Side chains at the interface of a minibinder and a Treponema tetraphosphatase

The target is the symmetrical bis(5'-nucleosyl)-tetraphosphatase from Treponema, or possibly one domain of it. The site is a mostly helical surface on which nonpolar side chains lie beside charged ones. The binder is a 65-residue minibinder that meets it with two helices. None of these binders has been made or tested, so all structures and effects on binding are computed predictions.

Target sequence: MDTETLERVRKYALVAESPGRYEHSLRVADTARELCETYNFDGDKGYFAGLAHDICKDMSPHMILSMVANDGKPITSIEKEKPALLHGRAAAALLKKDFGVTDNEILEAVSVHTFGAPDMGNLAKILYVADKIEPGRPQVTEEYLDRLSNLSLDELVIFVLKENIEYLETRGKKISPATRKLLSALEG

Starting binder sequence: NKERIRELEALKARLLTDLVIAVSNNQVFKEAGDTKNAAATARIVETLEDTIIAIKKEIRELKAQ

Predicted complex (target, then binder):
Amino acid sequence: MDTETLERVRKYALVAESPGRYEHSLRVADTARELCETYNFDGDKGYFAGLAHDICKDMSPHMILSMVANDGKPITSIEKEKPALLHGRAAAALLKKDFGVTDNEILEAVSVHTFGAPDMGNLAKILYVADKIEPGRPQVTEEYLDRLSNLSLDELVIFVLKENIEYLETRGKKISPATRKLLSALEG
Amino acid sequence: NKERIRELEALKARLLTDLVIAVSNNQVFKEAGDTKNAAATARIVETLEDTIIAIKKEIRELKAQ
């Protein structure tokens, strides 16, 4: 990722996101870079994906739907009812169209970060995990990170998936089919 | 303060839409090699960014009252 594009996206995130969300994006960027380095992937791609992943999180439902309308993927009935579920796809569309991002690994990772996808690549796995274990999350202590330190990337994704599923089920929330398919694919 | 905050939130939302348009236009001009219009739209982007930052600061200050 060239320096000019990185700084354009950084400034956009600062402006478009609440202060708390921007700080989260910075922590995810750092966490994704560190995970990439741990698993021998491109740390700069991890940093950029983390920085950019939530740039559409606070968009209005109408704007999110407009952003994804021509990205070549269907919109499900559930997503039409709750367009906020598409904020990852909207962010990928914005990065591609309006910031000139052509790296399909970055676009995939951002696009699927909310729920994952059963066939997602390594950068997408890194971003999914980074979003859930960045140091601002209340469960992320030194002891928590020590428990995770010897896991393979797939084992780490499985752990984080199960933790997220428990969290949502305890609160009576539905689990996305994509999340269930990802867990099944990783365990199978 | 509540009505003023609502007005500022509405203004911020409109300016964020304008910012997306300005960023898009800047990118189009950059890809076309149109250096004059790329520079002009970059200044528009910067002005919108600074304005939105100032609005966010005012909202924060009003909420602290």

At the start, binder helix 1 lies across target Y12, V15, A16, D98 and F99 and extends to E4 and R8. Helix 2 faces the target stretch from K11 to E17. Each variant is built from the running best, initially the starting design, and compared with it.

Introducing E49I + I52W into the binder decreases its predicted affinity for the target. Both original residues sit on helix 2 against target V15, and E49 also forms a salt bridge with target K11. The variant cannot be placed reliably on the target, so its contacts are unknown. Losing a long polar side chain or crowding V15 with tryptophan could each be responsible. Neither edit is kept.

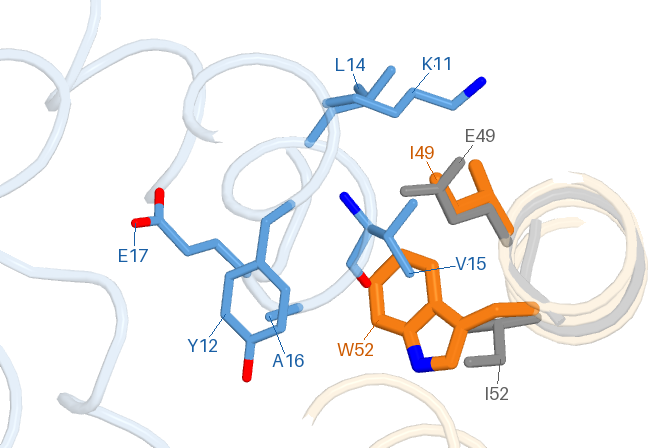
E49I + I52W overlaid on the earlier design's pose near target K11 and V15, with old side chains gray, new ones orange and target residues blue. Here and below, any dashes link polar atoms that lie close in one sampled model; the discussion ignores those that don't recur across predictions.

E49N appears detrimental to predicted binding. Glutamate at this helix 2 position lies along target K11 and V15, whereas the asparagine variant has no dependable modelled position. Asparagine is still polar, but it is neutral and one carbon shorter. Charge and reach change together here, so this variant alone cannot tell us which matters.

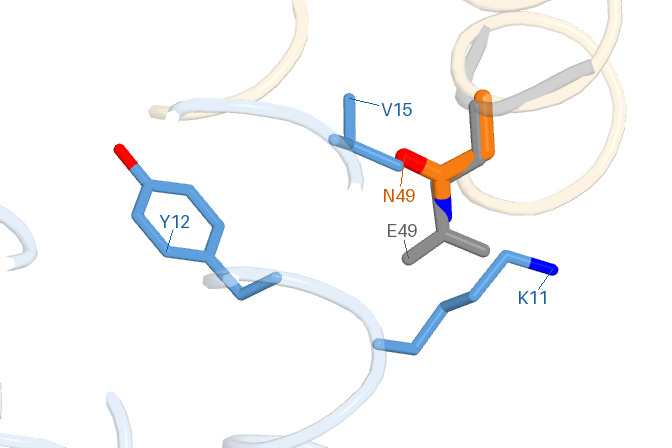
E49N overlaid on the earlier pose, with target K11, Y12 and V15.

The binder bearing L19D + S24D is predicted to engage the target less tightly than the running best does. On helix 1, L19 rests against target Y12 and V15, and S24 hydrogen bonds to target D98. The new contacts are uncertain, but both edits are chemically suspect: one would bury a carboxylate against a nonpolar surface, and the other would bring two negative charges together.

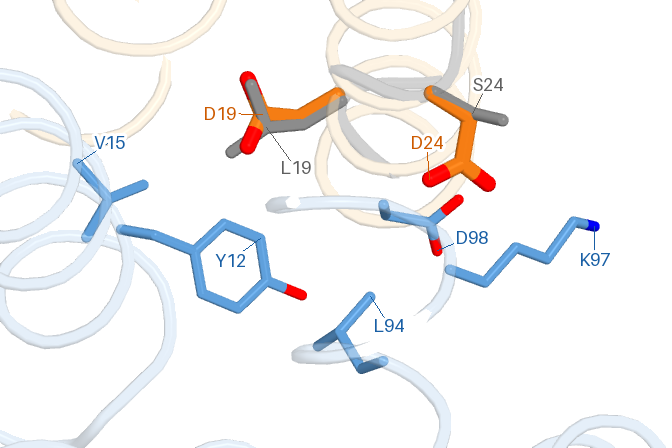
L19D + S24D overlaid on the earlier pose, with target Y12, V15 and D98.

With K30H in place, computed binding to the target is weaker than for the running best. Binder K30, on helix 1, forms a salt bridge with target E4, although it also lies near the positive charge of target R8. Histidine is shorter and mostly neutral, so it may give up more attraction than it relieves repulsion. No trustworthy model of the complex is available to check this.

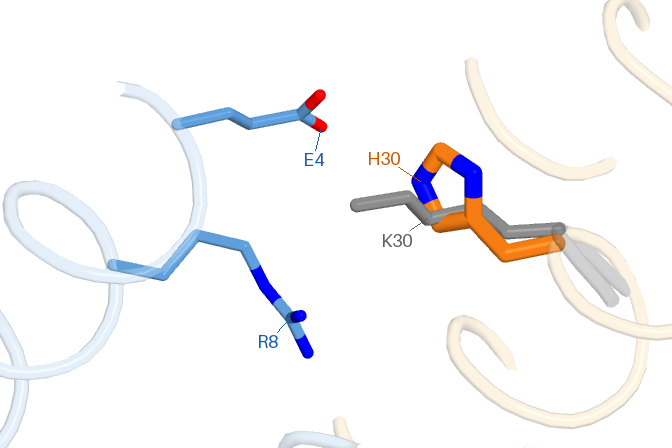
K30H overlaid on the earlier pose, with target E4 and R8.

Under T17M + I53M, predicted binding to the target is worse. T17 on helix 1 only grazes target M63, while I53 on helix 2 leans on target V15. Methionine is nonpolar but flexible, and holding it still at an interface has a cost. With the variant's placement unresolved, however, the contacts do not explain the loss or assign it to either edit.

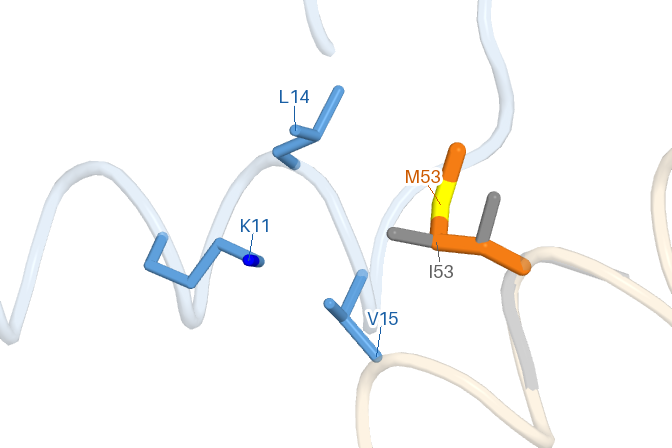
I53M overlaid on the earlier pose, with target K11, L14 and V15.

The binder bearing Q27V is expected to stick to the target less well than the running best. Q27 on helix 1 hydrogen bonds to target R8 and lies against target D98 and F99. How the variant would sit is unclear, but a valine side chain cannot form that bond and is probably too short to span the same surface.

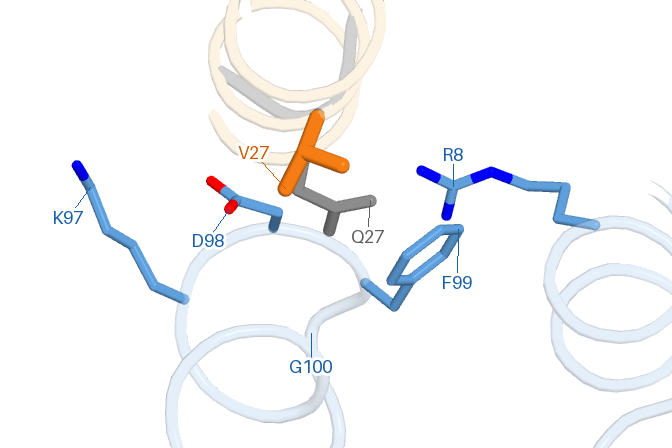
Q27V overlaid on the earlier pose, with target R8, D98 and F99.

Introducing Q27D into the binder lowers its computed affinity for the target. Aspartate might seem a natural partner for target R8, but the original glutamine also touches target D98. The variant gives no reliable arrangement to inspect. A plausible reading is that the shorter side chain fails to reach the arginine while leaving its negative charge beside D98.

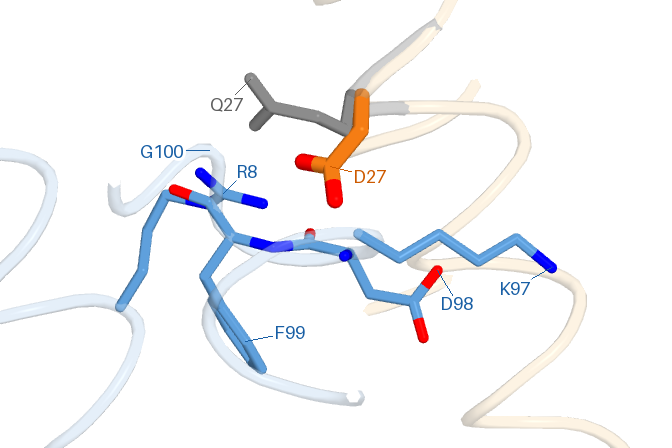
Q27D overlaid on the earlier pose, with target R8, D98 and F99.

L16R appears harmful to modelled binding. Binder L16, on helix 1, covers target A16, whose methyl side chain offers nothing to a charged group. The arginine's contacts cannot be established, but it would presumably pay to shed its surrounding water without finding a partner there.

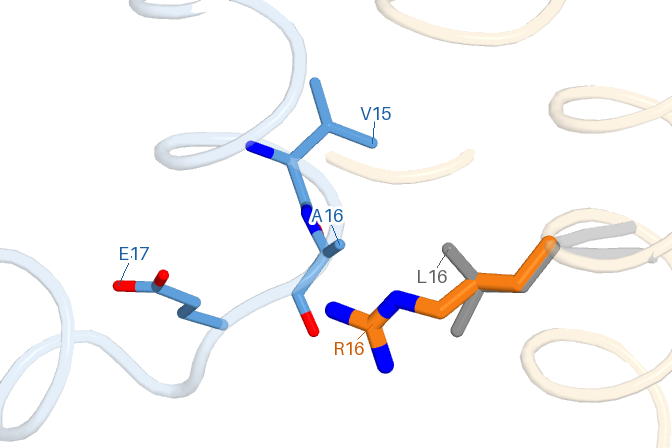
L16R overlaid on the earlier pose, with target V15, A16 and E17.

The binder bearing I52V is predicted to hold the target less tightly than the running best does. I52 on helix 2 touches target V15, and valine keeps the same branched, nonpolar character with one carbon fewer. The variant's docking is uncertain, but the result suggests that the extra carbon helps close the gap to V15.

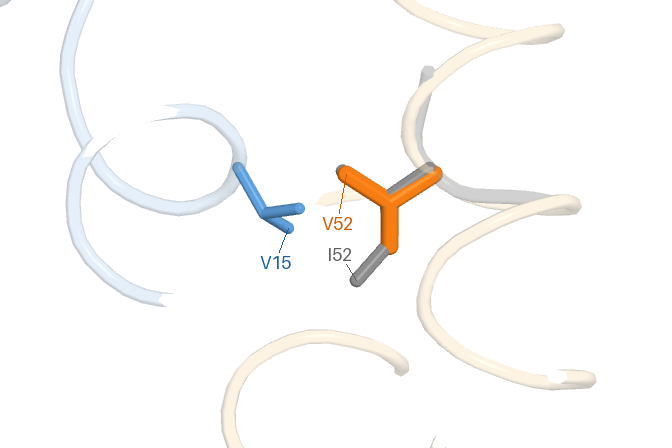
I52V overlaid on the earlier pose, with target V15.

With Q27N + E31Y in place, binding is predicted to be weaker than for the running best. Both edits fall on helix 1, where Q27 bonds to target R8 and E31 merely brushes target G100. The model leaves the new contacts in doubt. Shortening the amide may put R8 out of reach, in line with the valine and aspartate variants, though the tyrosine could also contribute. The starting design is still the running best.

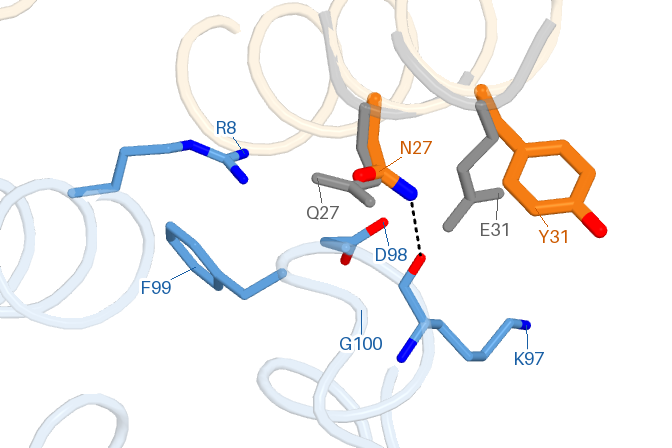
Q27N + E31Y, with target R8, D98, F99 and G100.

Under S24H + I53L, computed binding to the target is better. On helix 1, histidine keeps serine's hydrogen bond to target D98 and also presses against that residue. On helix 2, leucine keeps isoleucine's contact with target V15 and extends to target L14. Each edit thus adds to an existing interaction, and this comparison cannot divide the credit. Both are carried forward in the new running best.

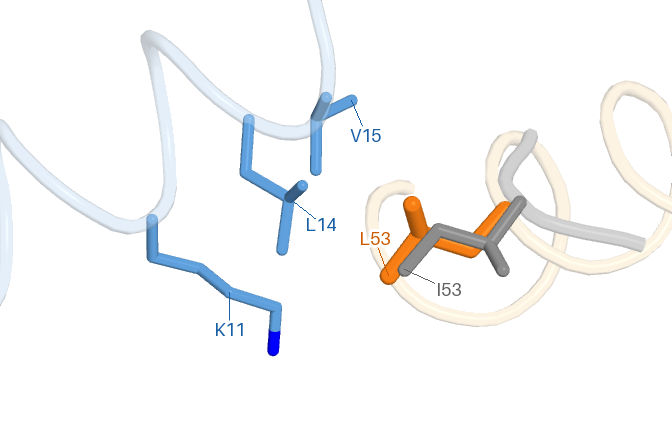
I53L, with target K11, L14 and V15.

The binder bearing H24G is predicted to stick to the target far worse than the running best. Glycine removes the side chain that both bonds to and covers target D98, and no convincing bound arrangement emerges. Glycine also tends to destabilize helices, so the large loss may reflect a looser helix 1 as well as the missing contact. H24 stays.

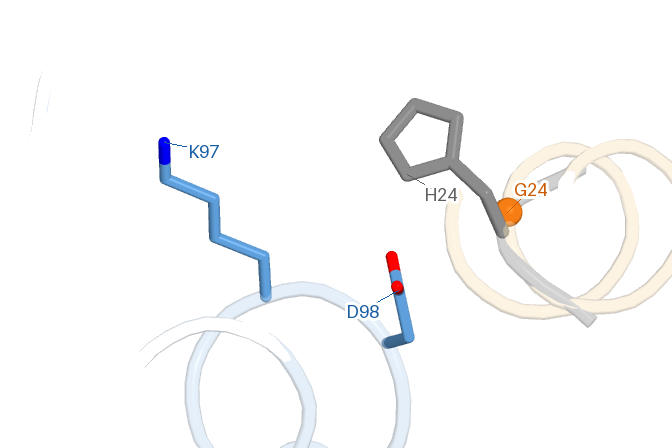
H24G overlaid on the earlier pose, with target K97 and D98.

Introducing E49Q into the binder increases its predicted affinity for the target. Glutamine still lies along target K11 and V15, although the salt bridge to K11 is gone. Compare E49N, made on the starting design, which also removes the charge but shortens the side chain. Together they suggest that reach matters more than charge here, and a neutral amide may be easier to bury beside V15. Q49 joins the running best.

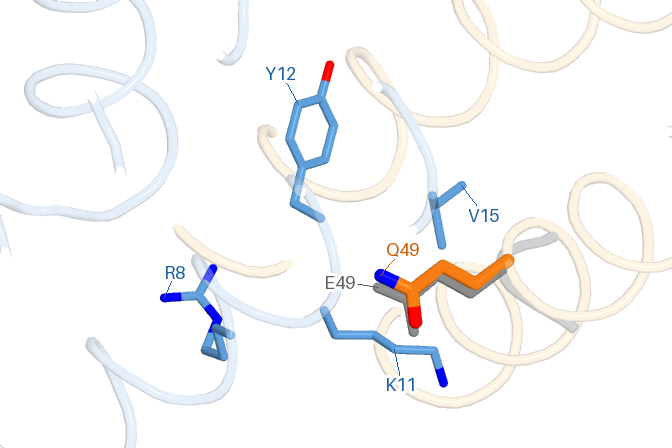
E49Q, with target R8, K11, Y12 and V15.

Q27R appears detrimental to computed binding. Arginine still touches target D98 and now meets G100, but it loses glutamine's hydrogen bond to target R8 and its contact with F99. Binder V20 also comes away from target Y12. A long, positive side chain is probably a poor neighbor for R8, and it cannot accept a hydrogen bond as glutamine can. Q27 is retained.

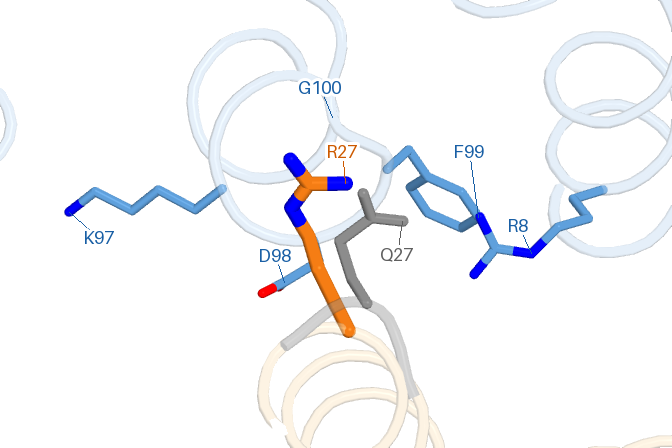
Q27R, with target R8, D98, F99 and G100.

The binder bearing L16F is expected to engage the target more tightly than the running best does. Where leucine meets only target A16, phenylalanine also reaches Y12, M59 and M63. Aromatic rings sit well against methionine and tyrosine, so the gain probably comes from filling this nonpolar patch.

Other contacts shift too. Binder V23 trades target D98 for Y12, which binder V20 leaves. Binder H24 gains contact with target K97, and binder D50 forms a salt bridge with target K11. F16 is carried forward.

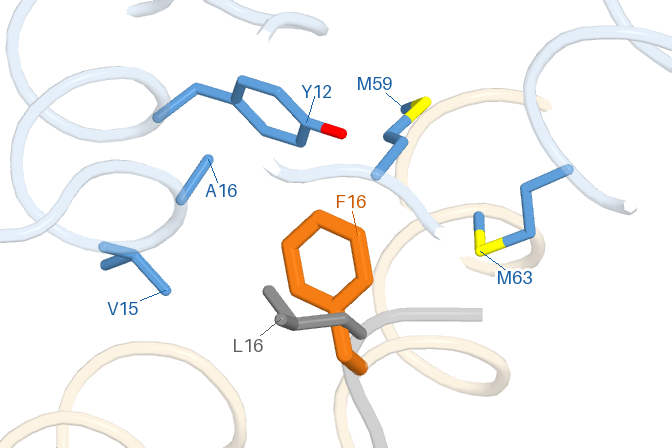
L16F, with target Y12, A16, M59 and M63.

With Q49W in place, modelled binding is far weaker than for the running best. Tryptophan keeps the contacts with target K11 and V15 and adds R8, while binder L19 picks up target V15. However, binder Q27 loses its hydrogen bond to R8. The bulky ring may disturb that arginine, so that extra contact from helix 2 costs a specific interaction on helix 1. Q49 stays.

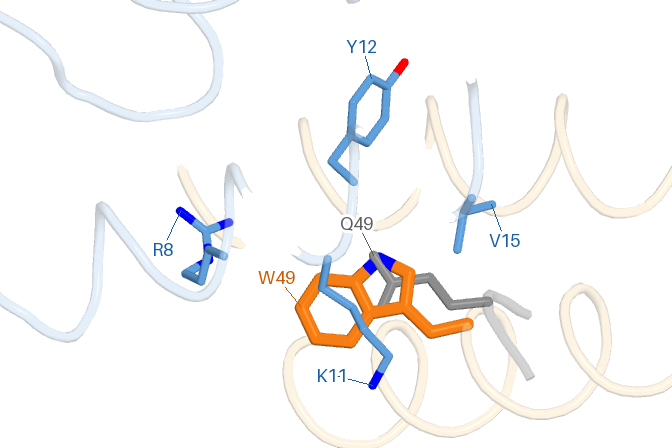
Q49W, with target R8, K11, Y12 and V15.

Under R6K, predicted binding to the target is essentially unaffected. This position lies early in binder helix 1, and neither arginine nor lysine makes a lasting contact with the target. Little change is what we would expect from a swap that preserves charge away from the interface. The running best keeps R6.

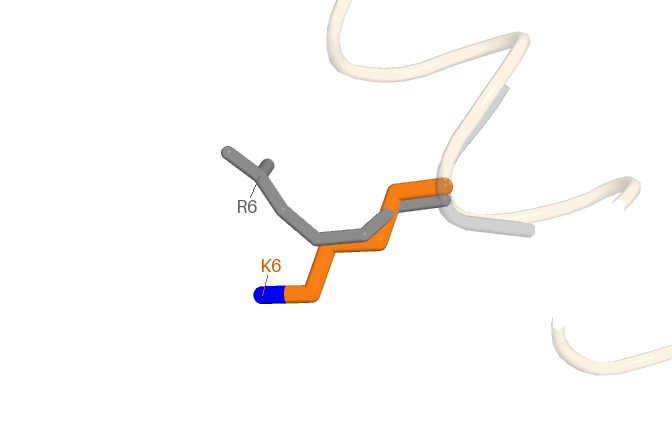
R6K, with no target residue near enough to be drawn.

The binder bearing L53I is computed to stick to the target less well than the running best. Returning to isoleucine keeps the contact with target V15 but loses L14, and a contact gained between binder L19 and target V15 does not compensate. This variant isolates position 53 from the earlier paired edit and shows a preference for leucine, perhaps because branching farther from the backbone lets it reach L14. L53 is retained.

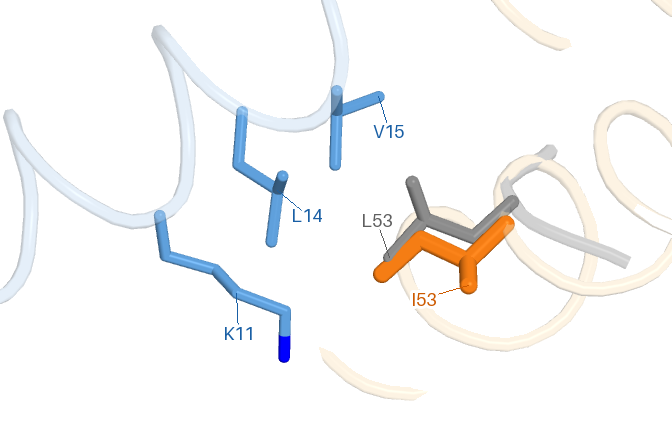
L53I, with target K11, L14 and V15.

The best design overall carries L16F + S24H + E49Q + I53L. It is predicted to bind far better than the starting design, and its interface is modelled with confidence.

Final binder sequence: NKERIRELEALKARLFTDLVIAVHNNQVFKEAGDTKNAAATARIVETLQDTILAIKKEIRELKAQ

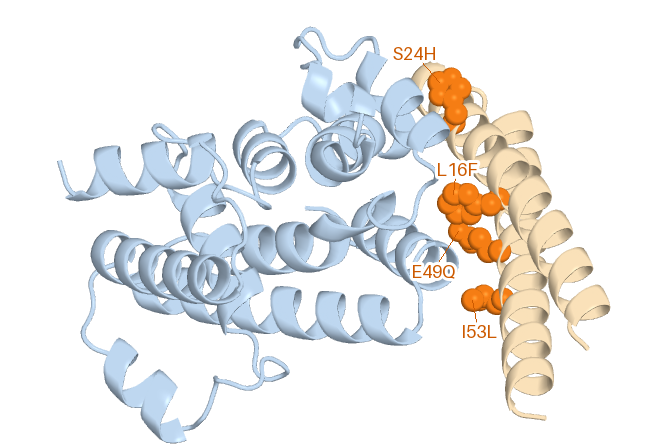
The whole final complex, with the target pale blue, the binder pale orange and the side chains that differ from the start as orange spheres.

For this target, the predictions favor a closely fitted nonpolar center bordered by polar side chains of suitable length. On binder helix 1, they favor an aromatic ring at position 16, set among target Y12, A16, M59 and M63. Nonpolar neighbors complete that surface, with binder L19 on target Y12, binder V20 on target M63, and binder V23 on target Y12 and F99, though none of these is edited alone. Farther along the helix, the preferred residues are histidine at 24 for target K97 and D98, glutamine at 27 to bond with target R8 while lying on D98 and F99, and lysine at 30 to pair with target E4.

On helix 2, the predictions favor surrounding target V15 with a neutral glutamine at 49, isoleucine at 52 and leucine at 53, the last also reaching target L14. In the final model, binder D50 pairs with target K11, and binder K56 hydrogen bonds to the backbone of target L14, V15 and E17, although no variant probes either residue.

The predictions argue against shortening the side chains at binder positions 27, 30, 49 and 52, or removing the one at 24. They also disfavor arginine at 16, either charge at 27 and tryptophan at 49, as well as aspartates introduced together at 19 and 24. Added bulk seems to help where it fills nonpolar surface and leaves the neighboring hydrogen bonds intact.